Client: The target is 2-amino-4-hydroxy-6-hydroxymethyldihydropteridine pyrophosphokinase from Candidatus Hydrogenedentes, and the binder is a 75-residue minibinder.
Target sequence: MERCLVGVGSNIDPEENIAEGLLLLGRRVRIVAVSPFYVTAPIGRPEQPDYLNGVVVVEHGDGPAALRDEILRPVEAARGRERTADAYAARTLDLDVLLYGDRACPGAGMVLPDPHLWERPFLAAAALELDPDLAVPGTGRLLRGLADPDAVAACRRADAFSERIREMVER
Starting binder sequence: MSLKEYLRENAGIFAVIWAFEQRGGGSDSKEKARRYFKVLGMSEEEFERFYKVYREYKDDPEFRRIMEEYVKKNQ

Structure prediction before any mutation:
Amino acid sequence: MERCLVGVGSNIDPEENIAEGLLLLGRRVRIVAVSPFYVTAPIGRPEQPDYLNGVVVVEHGDGPAALRDEILRPVEAARGRERTADAYAARTLDLDVLLYGDRACPGAGMVLPDPHLWERPFLAAAALELDPDLAVPGTGRLLRGLADPDAVAACRRADAFSERIREMVER
Amino acid sequence: MSLKEYLRENAGIFAVIWAFEQRGGGSDSKEKARRYFKVLGMSEEEFERFYKVYREYKDDPEFRRIMEEYVKKNQ
């Protein structure tokens, strides 16, 4: 079993879709931890509703492609996610593998560690809430040394929602 | 060293470049790969050499088989 970091996001009914998505996810894998969630502007489409984004830690053992294809994608589909050619379309639920144990190699169309972890301040902020000393495999560096600290500090937490999600998952 | 041996020894680098192209997000996949490898310690000159080889061979069936073997082994 490996500890895996999974990005979670939604901008269509985000509180409902994240909550229901995490309940479905928890039926398939053990959720070890959930971060606070952050309010973020949609990338490339400022007219769309804001996102809620956070991360979860799950246990999994069958490799990153199996996690994505056999666990995460079915959960996304169950929340009505439609895949279109528009990479910036609004999303009911996004679940992405950011880290898979200590693996630092590509596989099955994935880049691991996923650079979104340090390039998107809300993902870095969420992950650093769970582990301020998080190492990024294959880089010899800590996440706090790769992410932009000013951008991380500027992230807007959704405190009430975050508390509700934490209570739900820890139950 | 033969071309085939070179491609196989560096299949991991090529698979990452390939993965960035598969992720979509427009015409900036090269720059995303460049930034990623810079974080991993690769020089700009070394990246450009790998990228040139990738561009030359990416549609070659033997190269694709080598990349697919690498990806399968690392799943």
Structures and binding verdicts alike are computed here; none of them is measured.

Client: I'd be much obliged if you could tell me whether F20W improves the affinity of this binder for the target.

Consultant: No, predicted affinity drops, so the starting design remains the current lead. Phe20 sits in the binder's first helix. The model gives no trustworthy placement on the target for either version, so no contact can account for the result. One possible reason is size: Trp is also aromatic and hydrophobic, but bulkier than Phe.

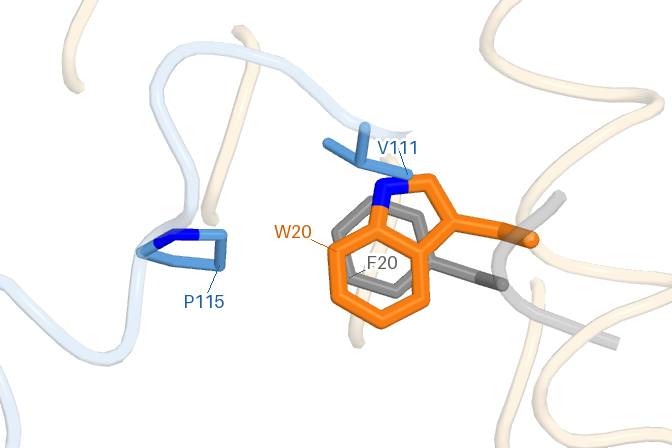
F20W on the binder, with the old side chain in gray, the new one in orange, and target residues Val111 and Pro115 in blue. These views use one predicted model apiece and draw its polar contacts as dashes; the text counts only contacts that most of the models share.

Client: Explain what R23Q does to the binding of the binder.

Consultant: It leaves predicted binding about unchanged, and the current lead stays as it is. Arg23 is also in the first helix. Gln keeps a polar side chain but gives up the positive charge. The binder's position on the target is still unreliable before and after, so the model can't show whether that charge has a partner.

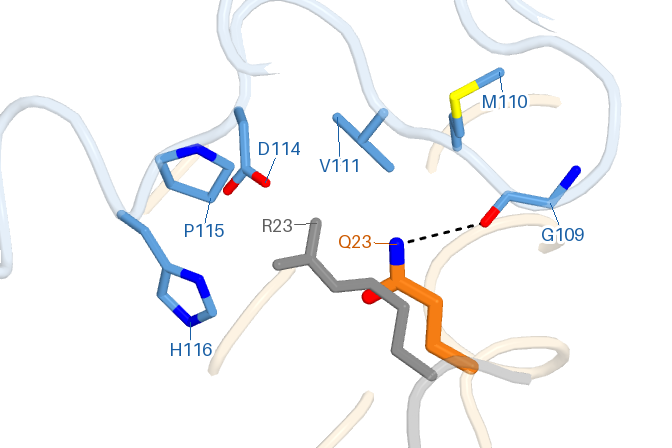
R23Q on the binder, near target residues Val111, Asp114 and Pro115.

Client: What does the pair F20I and Y36L do to the strength of the complex?

Consultant: It weakens it, by prediction, and neither mutation is kept. Phe20 is in the first helix and Tyr36 in the second. Both mutations replace an aromatic ring with a smaller aliphatic chain, and Y36L also removes a hydroxyl. Losing those rings may be the cost, but the pair can't say which change matters more, and there is no dependable interface to consult.

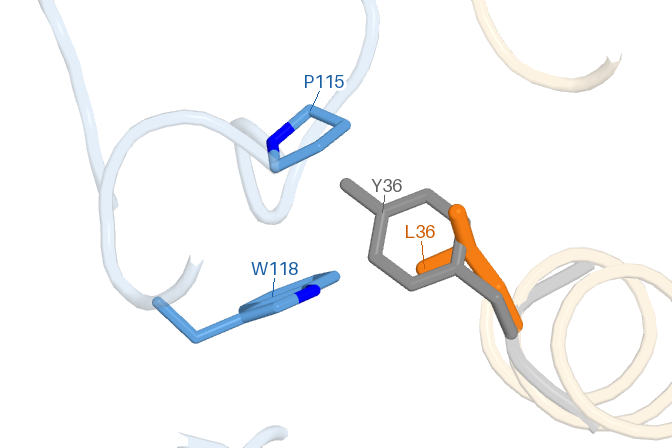
Y36L on the binder, with the old binder laid onto the new pose, near target residues Pro115 and Trp118.

Client: Rate Q22M as positive, negative, or null for affinity.

Consultant: Null, most likely: the prediction hardly moves, and Gln22 stays in the current lead. This first-helix mutation trades a polar amide for a hydrophobic thioether of similar length. With neither version confidently docked, the contacts can't explain why the swap is tolerated.

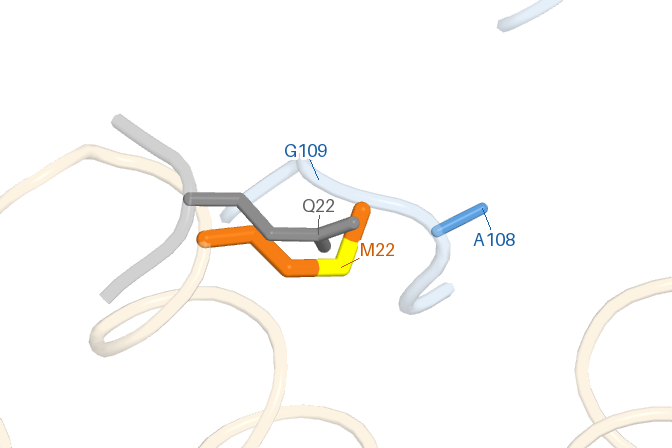
Q22M on the binder, near target residues Ala108 and Gly109.

Client: Should F20Y together with L40I be considered a gain-of-binding variant?

Consultant: No, the pair is predicted to lose binding, and the current lead is unchanged. F20Y adds a hydroxyl to the first-helix ring; L40I changes the shape of an aliphatic side chain in the second helix. The added polarity at position 20 could be unwelcome, but either mutation might be responsible. Again, the modelled placement is too uncertain to supply contacts.

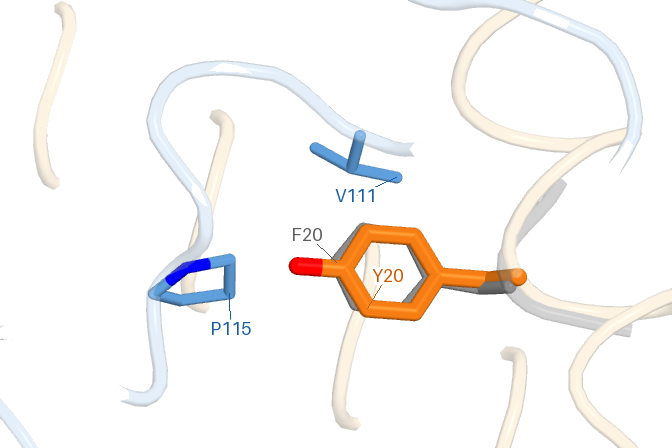
F20Y on the binder, near target residues Val111 and Pro115.

Client: Should I prioritize Y36Q when choosing which binders to make?

Consultant: No, deprioritize it; predicted binding falls, and Tyr36 stays. This time the second-helix position is changed alone. Gln can still form hydrogen bonds but has no aromatic ring, so the ring itself may be what is missed. That is an inference from chemistry, since neither version has a reliable set of contacts.

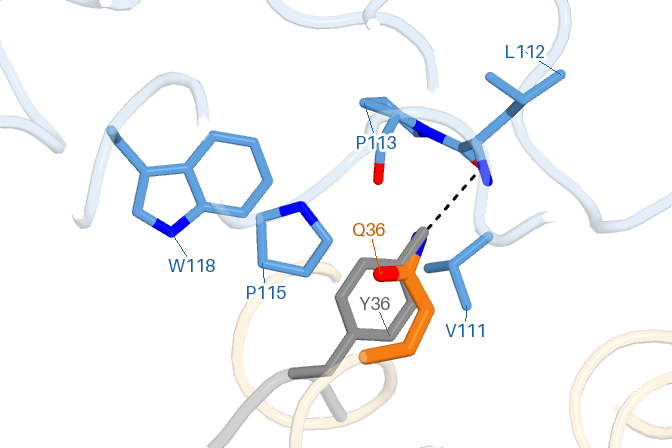
Y36Q on the binder, near target residues Val111, Pro113, Pro115 and Trp118.

Client: I'd be much obliged if you could tell me whether V16T improves the affinity of this binder for the target.

Consultant: Yes, predicted affinity improves by a large margin, and the V16T candidate becomes the current lead. Position 16 is in the first helix. With Val there the binder has no dependable placement; with Thr it has one, and Thr16 lies lightly against the target's Cys105 and Val111. Thr is close to Val in size but carries a hydroxyl. Such faint contacts don't explain so large a gain.

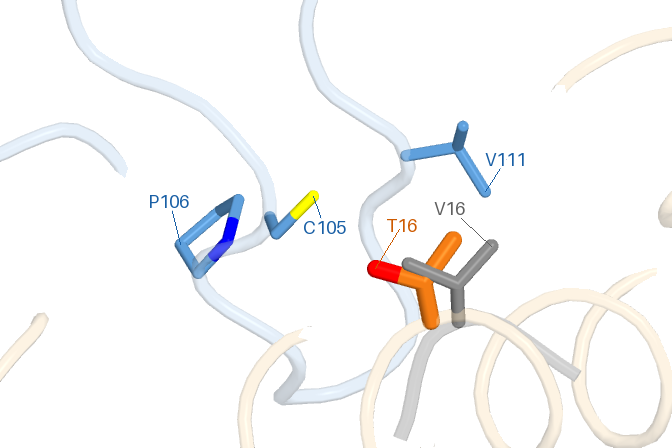
V16T on the binder, near target residues Cys105, Pro106 and Val111.

Client: Explain what F20M and R23Q, made together, do to the binding of the binder.

Consultant: They impair predicted binding severely, and both are dropped. In the current lead, Phe20 packs against the target's Val111 and Pro115, while Arg23 rests on Val111 and forms a salt bridge with Asp114. With both mutations, the confident placement disappears. Met lacks the ring and Gln lacks the charge needed for that salt bridge, so either loss could contribute. R23Q alone was neutral earlier, but in a design with no reliable interface to disturb.

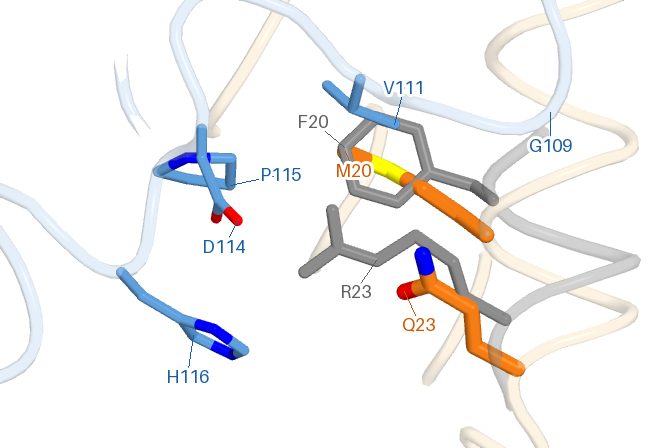
F20M and R23Q on the binder, near target residues Val111, Asp114 and Pro115.

Client: What does L40M with Q75A do to the strength of the complex?

Consultant: It strengthens it, by prediction, and both mutations join the current lead. Leu40, in the second helix, only grazes the target's Gly138 and Thr139; Met40 packs against both and against Pro113. Met's longer, flexible chain may help it reach them. In the C-terminal loop, Ala75 keeps the same light contacts as Gln75, from Asp62 to Ala65 and at Arg103. Elsewhere, Gln22 loses its contact and hydrogen bond with Gly109, and Tyr36 its hydrogen bond to the backbone of Pro113. The gain belongs to the pair, as neither mutation is tested alone.

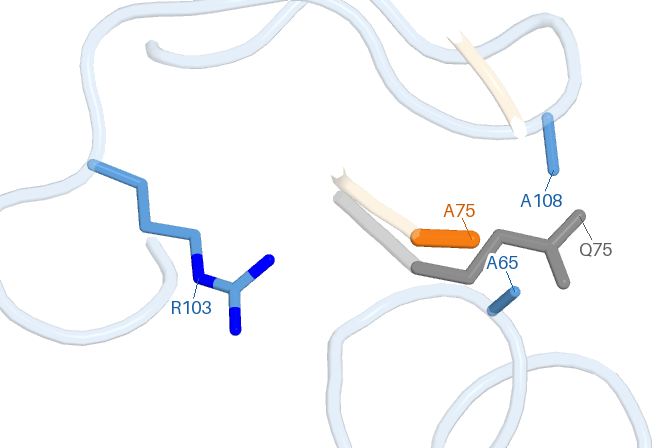
Q75A on the binder, near target residues Ala65, Arg103 and Ala108.

Client: Rate Y70K as positive, negative, or null for affinity.

Consultant: Negative, most likely, so the current lead keeps Tyr70. This residue, in the last helix, packs against the target's Pro106, and Lys70 merely brushes it. A flexible charged chain is probably a poorer partner for proline than an aromatic ring. Arg23 regains packing on Val111 and Tyr36 its hydrogen bond to Pro113, but Met40 loses its packing on Thr139, and the predicted balance is unfavorable.

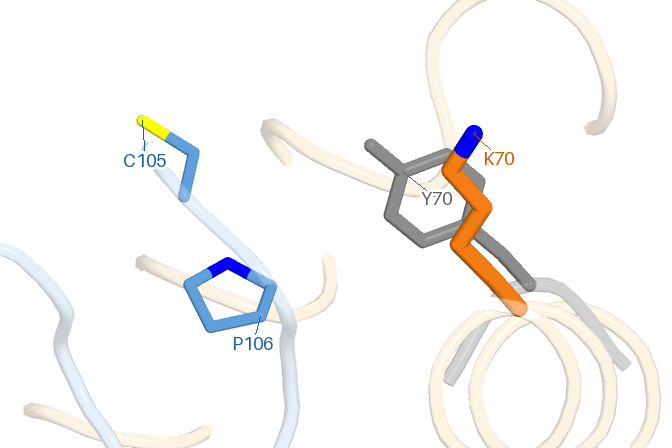
Y70K on the binder, near target residues Cys105 and Pro106.

Client: Should T16V be considered a gain-of-binding variant?

Consultant: No, it is predicted to lose binding, and Thr16 stays in the current lead. This restores the original first-helix residue. Val16 actually packs more firmly on the target's Pro106 than Thr16, which only skims it. The contacts therefore don't explain the loss. The preference for Thr over Val does, however, appear in both directions.

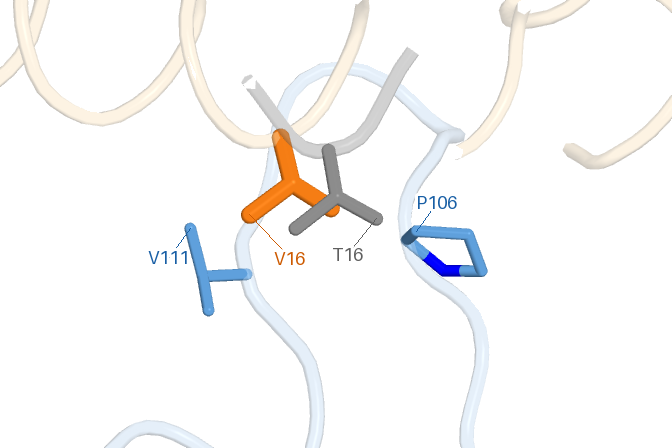
T16V on the binder, near target residues Pro106 and Val111.

Client: Should I prioritize V39S when choosing which binders to make?

Consultant: No, deprioritize it; predicted binding falls sharply, and Val39 is retained. In the second helix, Val39 packs against the target's Trp118, Thr139 and Leu146. Ser39 keeps only Trp118. Being smaller and polar, Ser likely offers too little hydrophobic surface here. Phe20 also loses its packing on Pro115. New contacts from Ala19 to Met110 and from Gln22 to Gly109, the latter with a hydrogen bond, don't make up for this in the prediction.

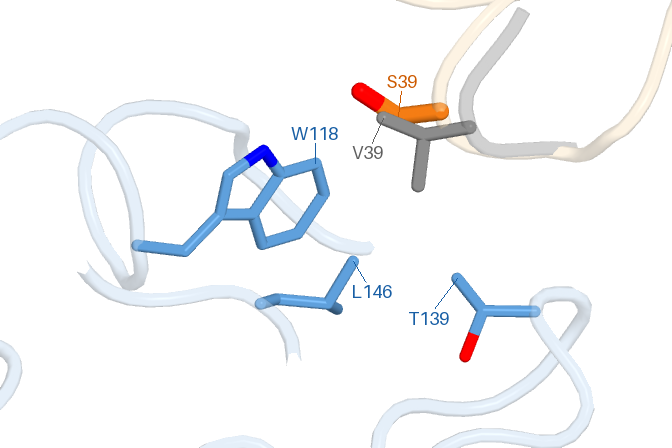
V39S on the binder, near target residues Trp118, Thr139 and Leu146.

Client: I'd be much obliged if you could tell me whether V39L improves the affinity of this binder for the target.

Consultant: No, predicted affinity drops, and the current lead still carries Val39. Leu39 holds on to Trp118, Thr139 and Leu146, so its own contacts don't reveal the problem; its extra bulk may simply fit less well. Farther away, Tyr70 gives up packing on Pro106 but gains a hydrogen bond to the backbone of Cys105, and Arg23 packs on Val111.

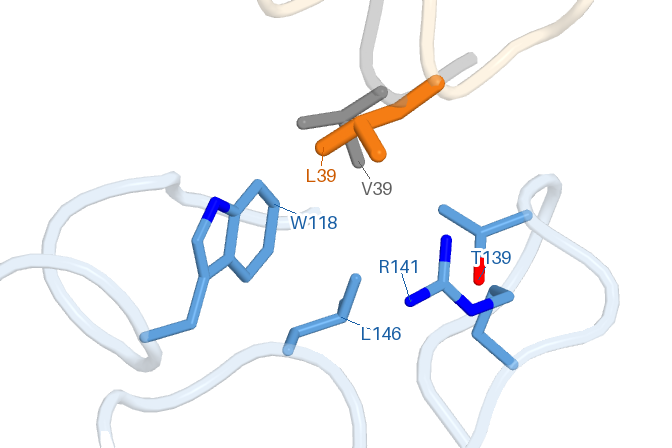
V39L on the binder, near target residues Trp118, Thr139 and Leu146.

Client: Explain what S29G does to the binding of the binder.

Consultant: It impairs predicted binding, so Ser29 remains. This second-helix residue has no lasting contact with the target in either version. The harm may come from within the binder, since glycine tends to make helices more flexible. Tyr36 gains a hydrogen bond to the backbone of the target's Pro113, but that doesn't rescue the candidate.

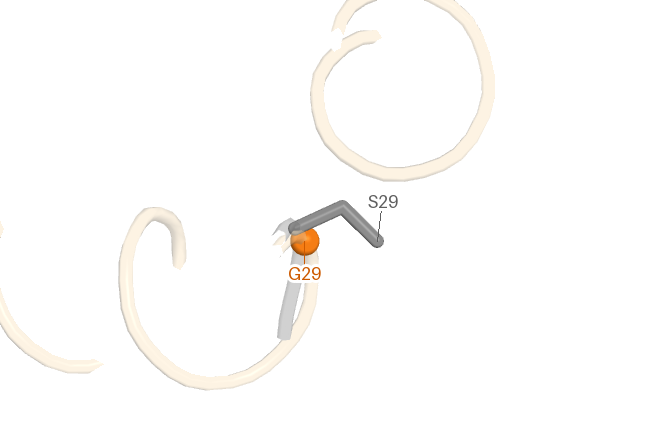
S29G on the binder, with no target residue close enough to be drawn.

Client: What does G12F with Y36W do to the strength of the complex?

Consultant: It strengthens it, by prediction, and both mutations enter the current lead. In the first helix, Gly12 barely meets the target's Pro106, whereas Phe12 packs on it. In the second, Tyr36 already packs on Val111, Pro115 and Trp118; Trp36 keeps these and adds Pro113, and its hydrogen bond moves from the backbone of Leu112 to that of Pro113. Gln22 also packs on Gly109. More aromatic surface at both sites is a plausible reason, though the two contributions can't be separated.

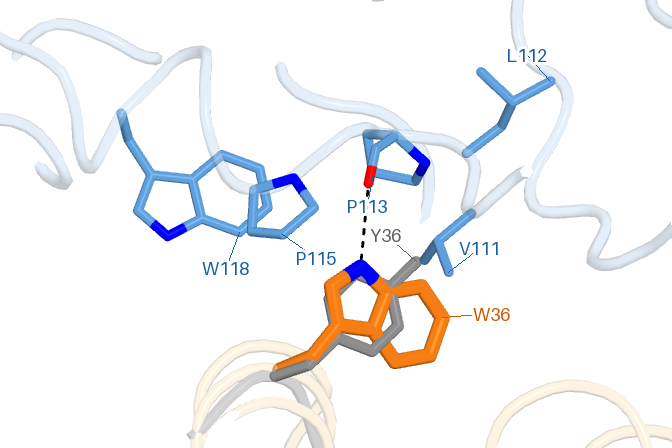
Y36W on the binder, near target residues Val111, Leu112, Pro113, Pro115 and Trp118.

Client: Rate W36L with A75E as positive, negative, or null for affinity.

Consultant: Negative, most likely, and by a large margin; the current lead keeps Trp36 and Ala75. Leu36 still packs on the target's Pro115 and Trp118 but loses Val111, Pro113 and the hydrogen bond, which its side chain can't make. Glu75, in the C-terminal loop, packs on Ala65 in place of Ala75's lighter, wider contacts, and Asn74 gains packing on Cys105. The loss of Trp36 looks the likelier culprit, but the pair doesn't prove it.

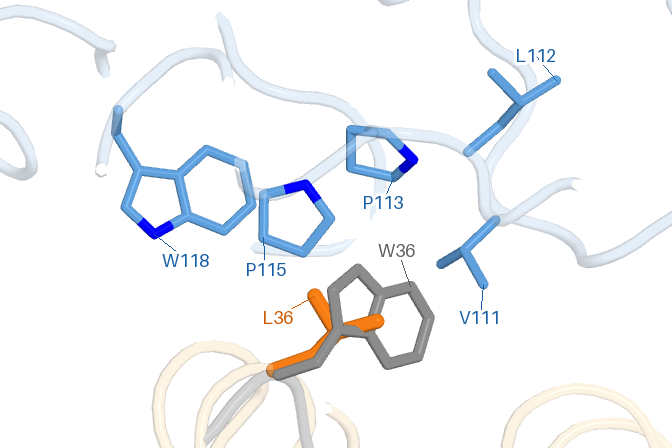
W36L on the binder, near target residues Val111, Leu112, Pro113, Pro115 and Trp118.

Client: Should F12W be considered a gain-of-binding variant?

Consultant: Yes, it is predicted to gain binding, and it becomes the current lead. Phe12 packs on the target's Pro106; Trp12, in the same first-helix position, packs on Cys105 instead. Ala19 now packs on Gly107, while Val39 loses Thr139 and Tyr70 loses Pro106. Trp's larger aromatic surface may help, though contacts are exchanged rather than simply added.

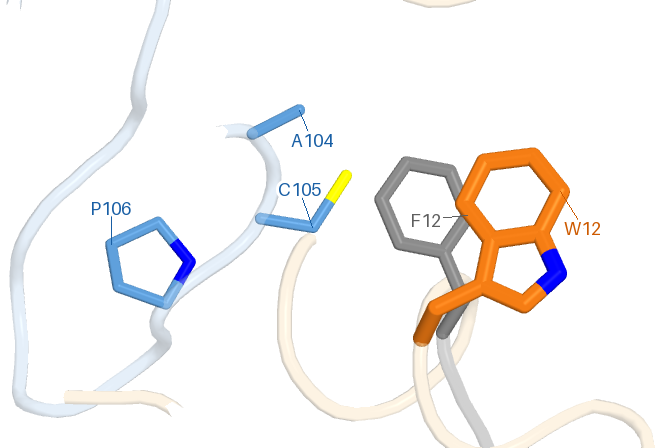
F12W on the binder, near target residues Ala104, Cys105 and Pro106.

Client: Which candidate finishes as the overall best?

Consultant: The last one, carrying G12W, V16T, Y36W, L40M and Q75A relative to the start. It is predicted to bind far better than the starting design, with a confidently modelled interface.
Final binder sequence: MSLKEYLRENAWIFATIWAFEQRGGGSDSKEKARRWFKVMGMSEEEFERFYKVYREYKDDPEFRRIMEEYVKKNA

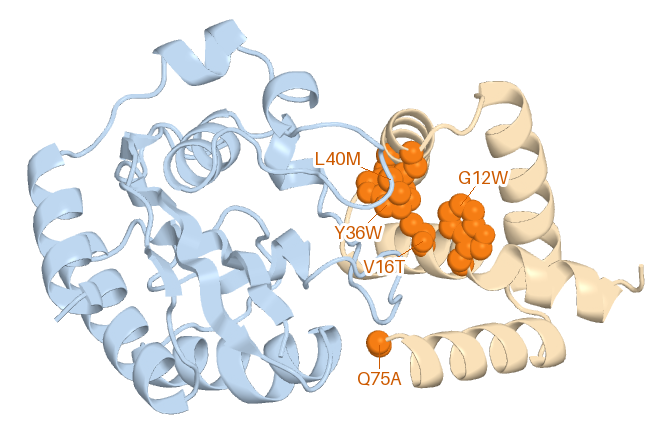
The whole final complex, with the target in pale blue, the binder in pale orange, and the side chains that differ from the start as orange spheres.

Client: What does this target want from a binder?

Consultant: The predictions favor a largely hydrophobic face against the target's 105 to 118 stretch, extended toward Gly138 and Leu146. Position 20 favors Phe, packed on Val111 and Pro115: Trp alone is worse, and Ile, Tyr and Met each appear in losing pairs. Position 36 favors an aromatic residue that can also hydrogen-bond. Trp there arrives in a winning pair, Gln alone is worse, and Leu loses twice in pairs.

Position 39 favors Val, as both smaller, polar Ser and bulkier Leu are worse. Position 12 favors a large aromatic, with Trp ahead of Phe. Position 70 favors Tyr over Lys, and position 16 favors Thr over Val for reasons the contacts leave open. Met40 and Ala75 look suitable, but their gain is shared.

For charge, Arg23 pairs with Asp114 and Arg35 with Glu119. Keeping both is sensible, though Arg35 is untested and the evidence on Arg23 is mixed. Gln22 hydrogen-bonds to the backbone of Gly109, yet its one replacement, Met, was neutral before the interface was reliably modelled.

What to avoid, on these predictions, is trimming or adding polarity to the hydrophobic positions 20, 36 and 39, placing Lys at 70, or putting Gly at 29, even though that residue doesn't touch the target.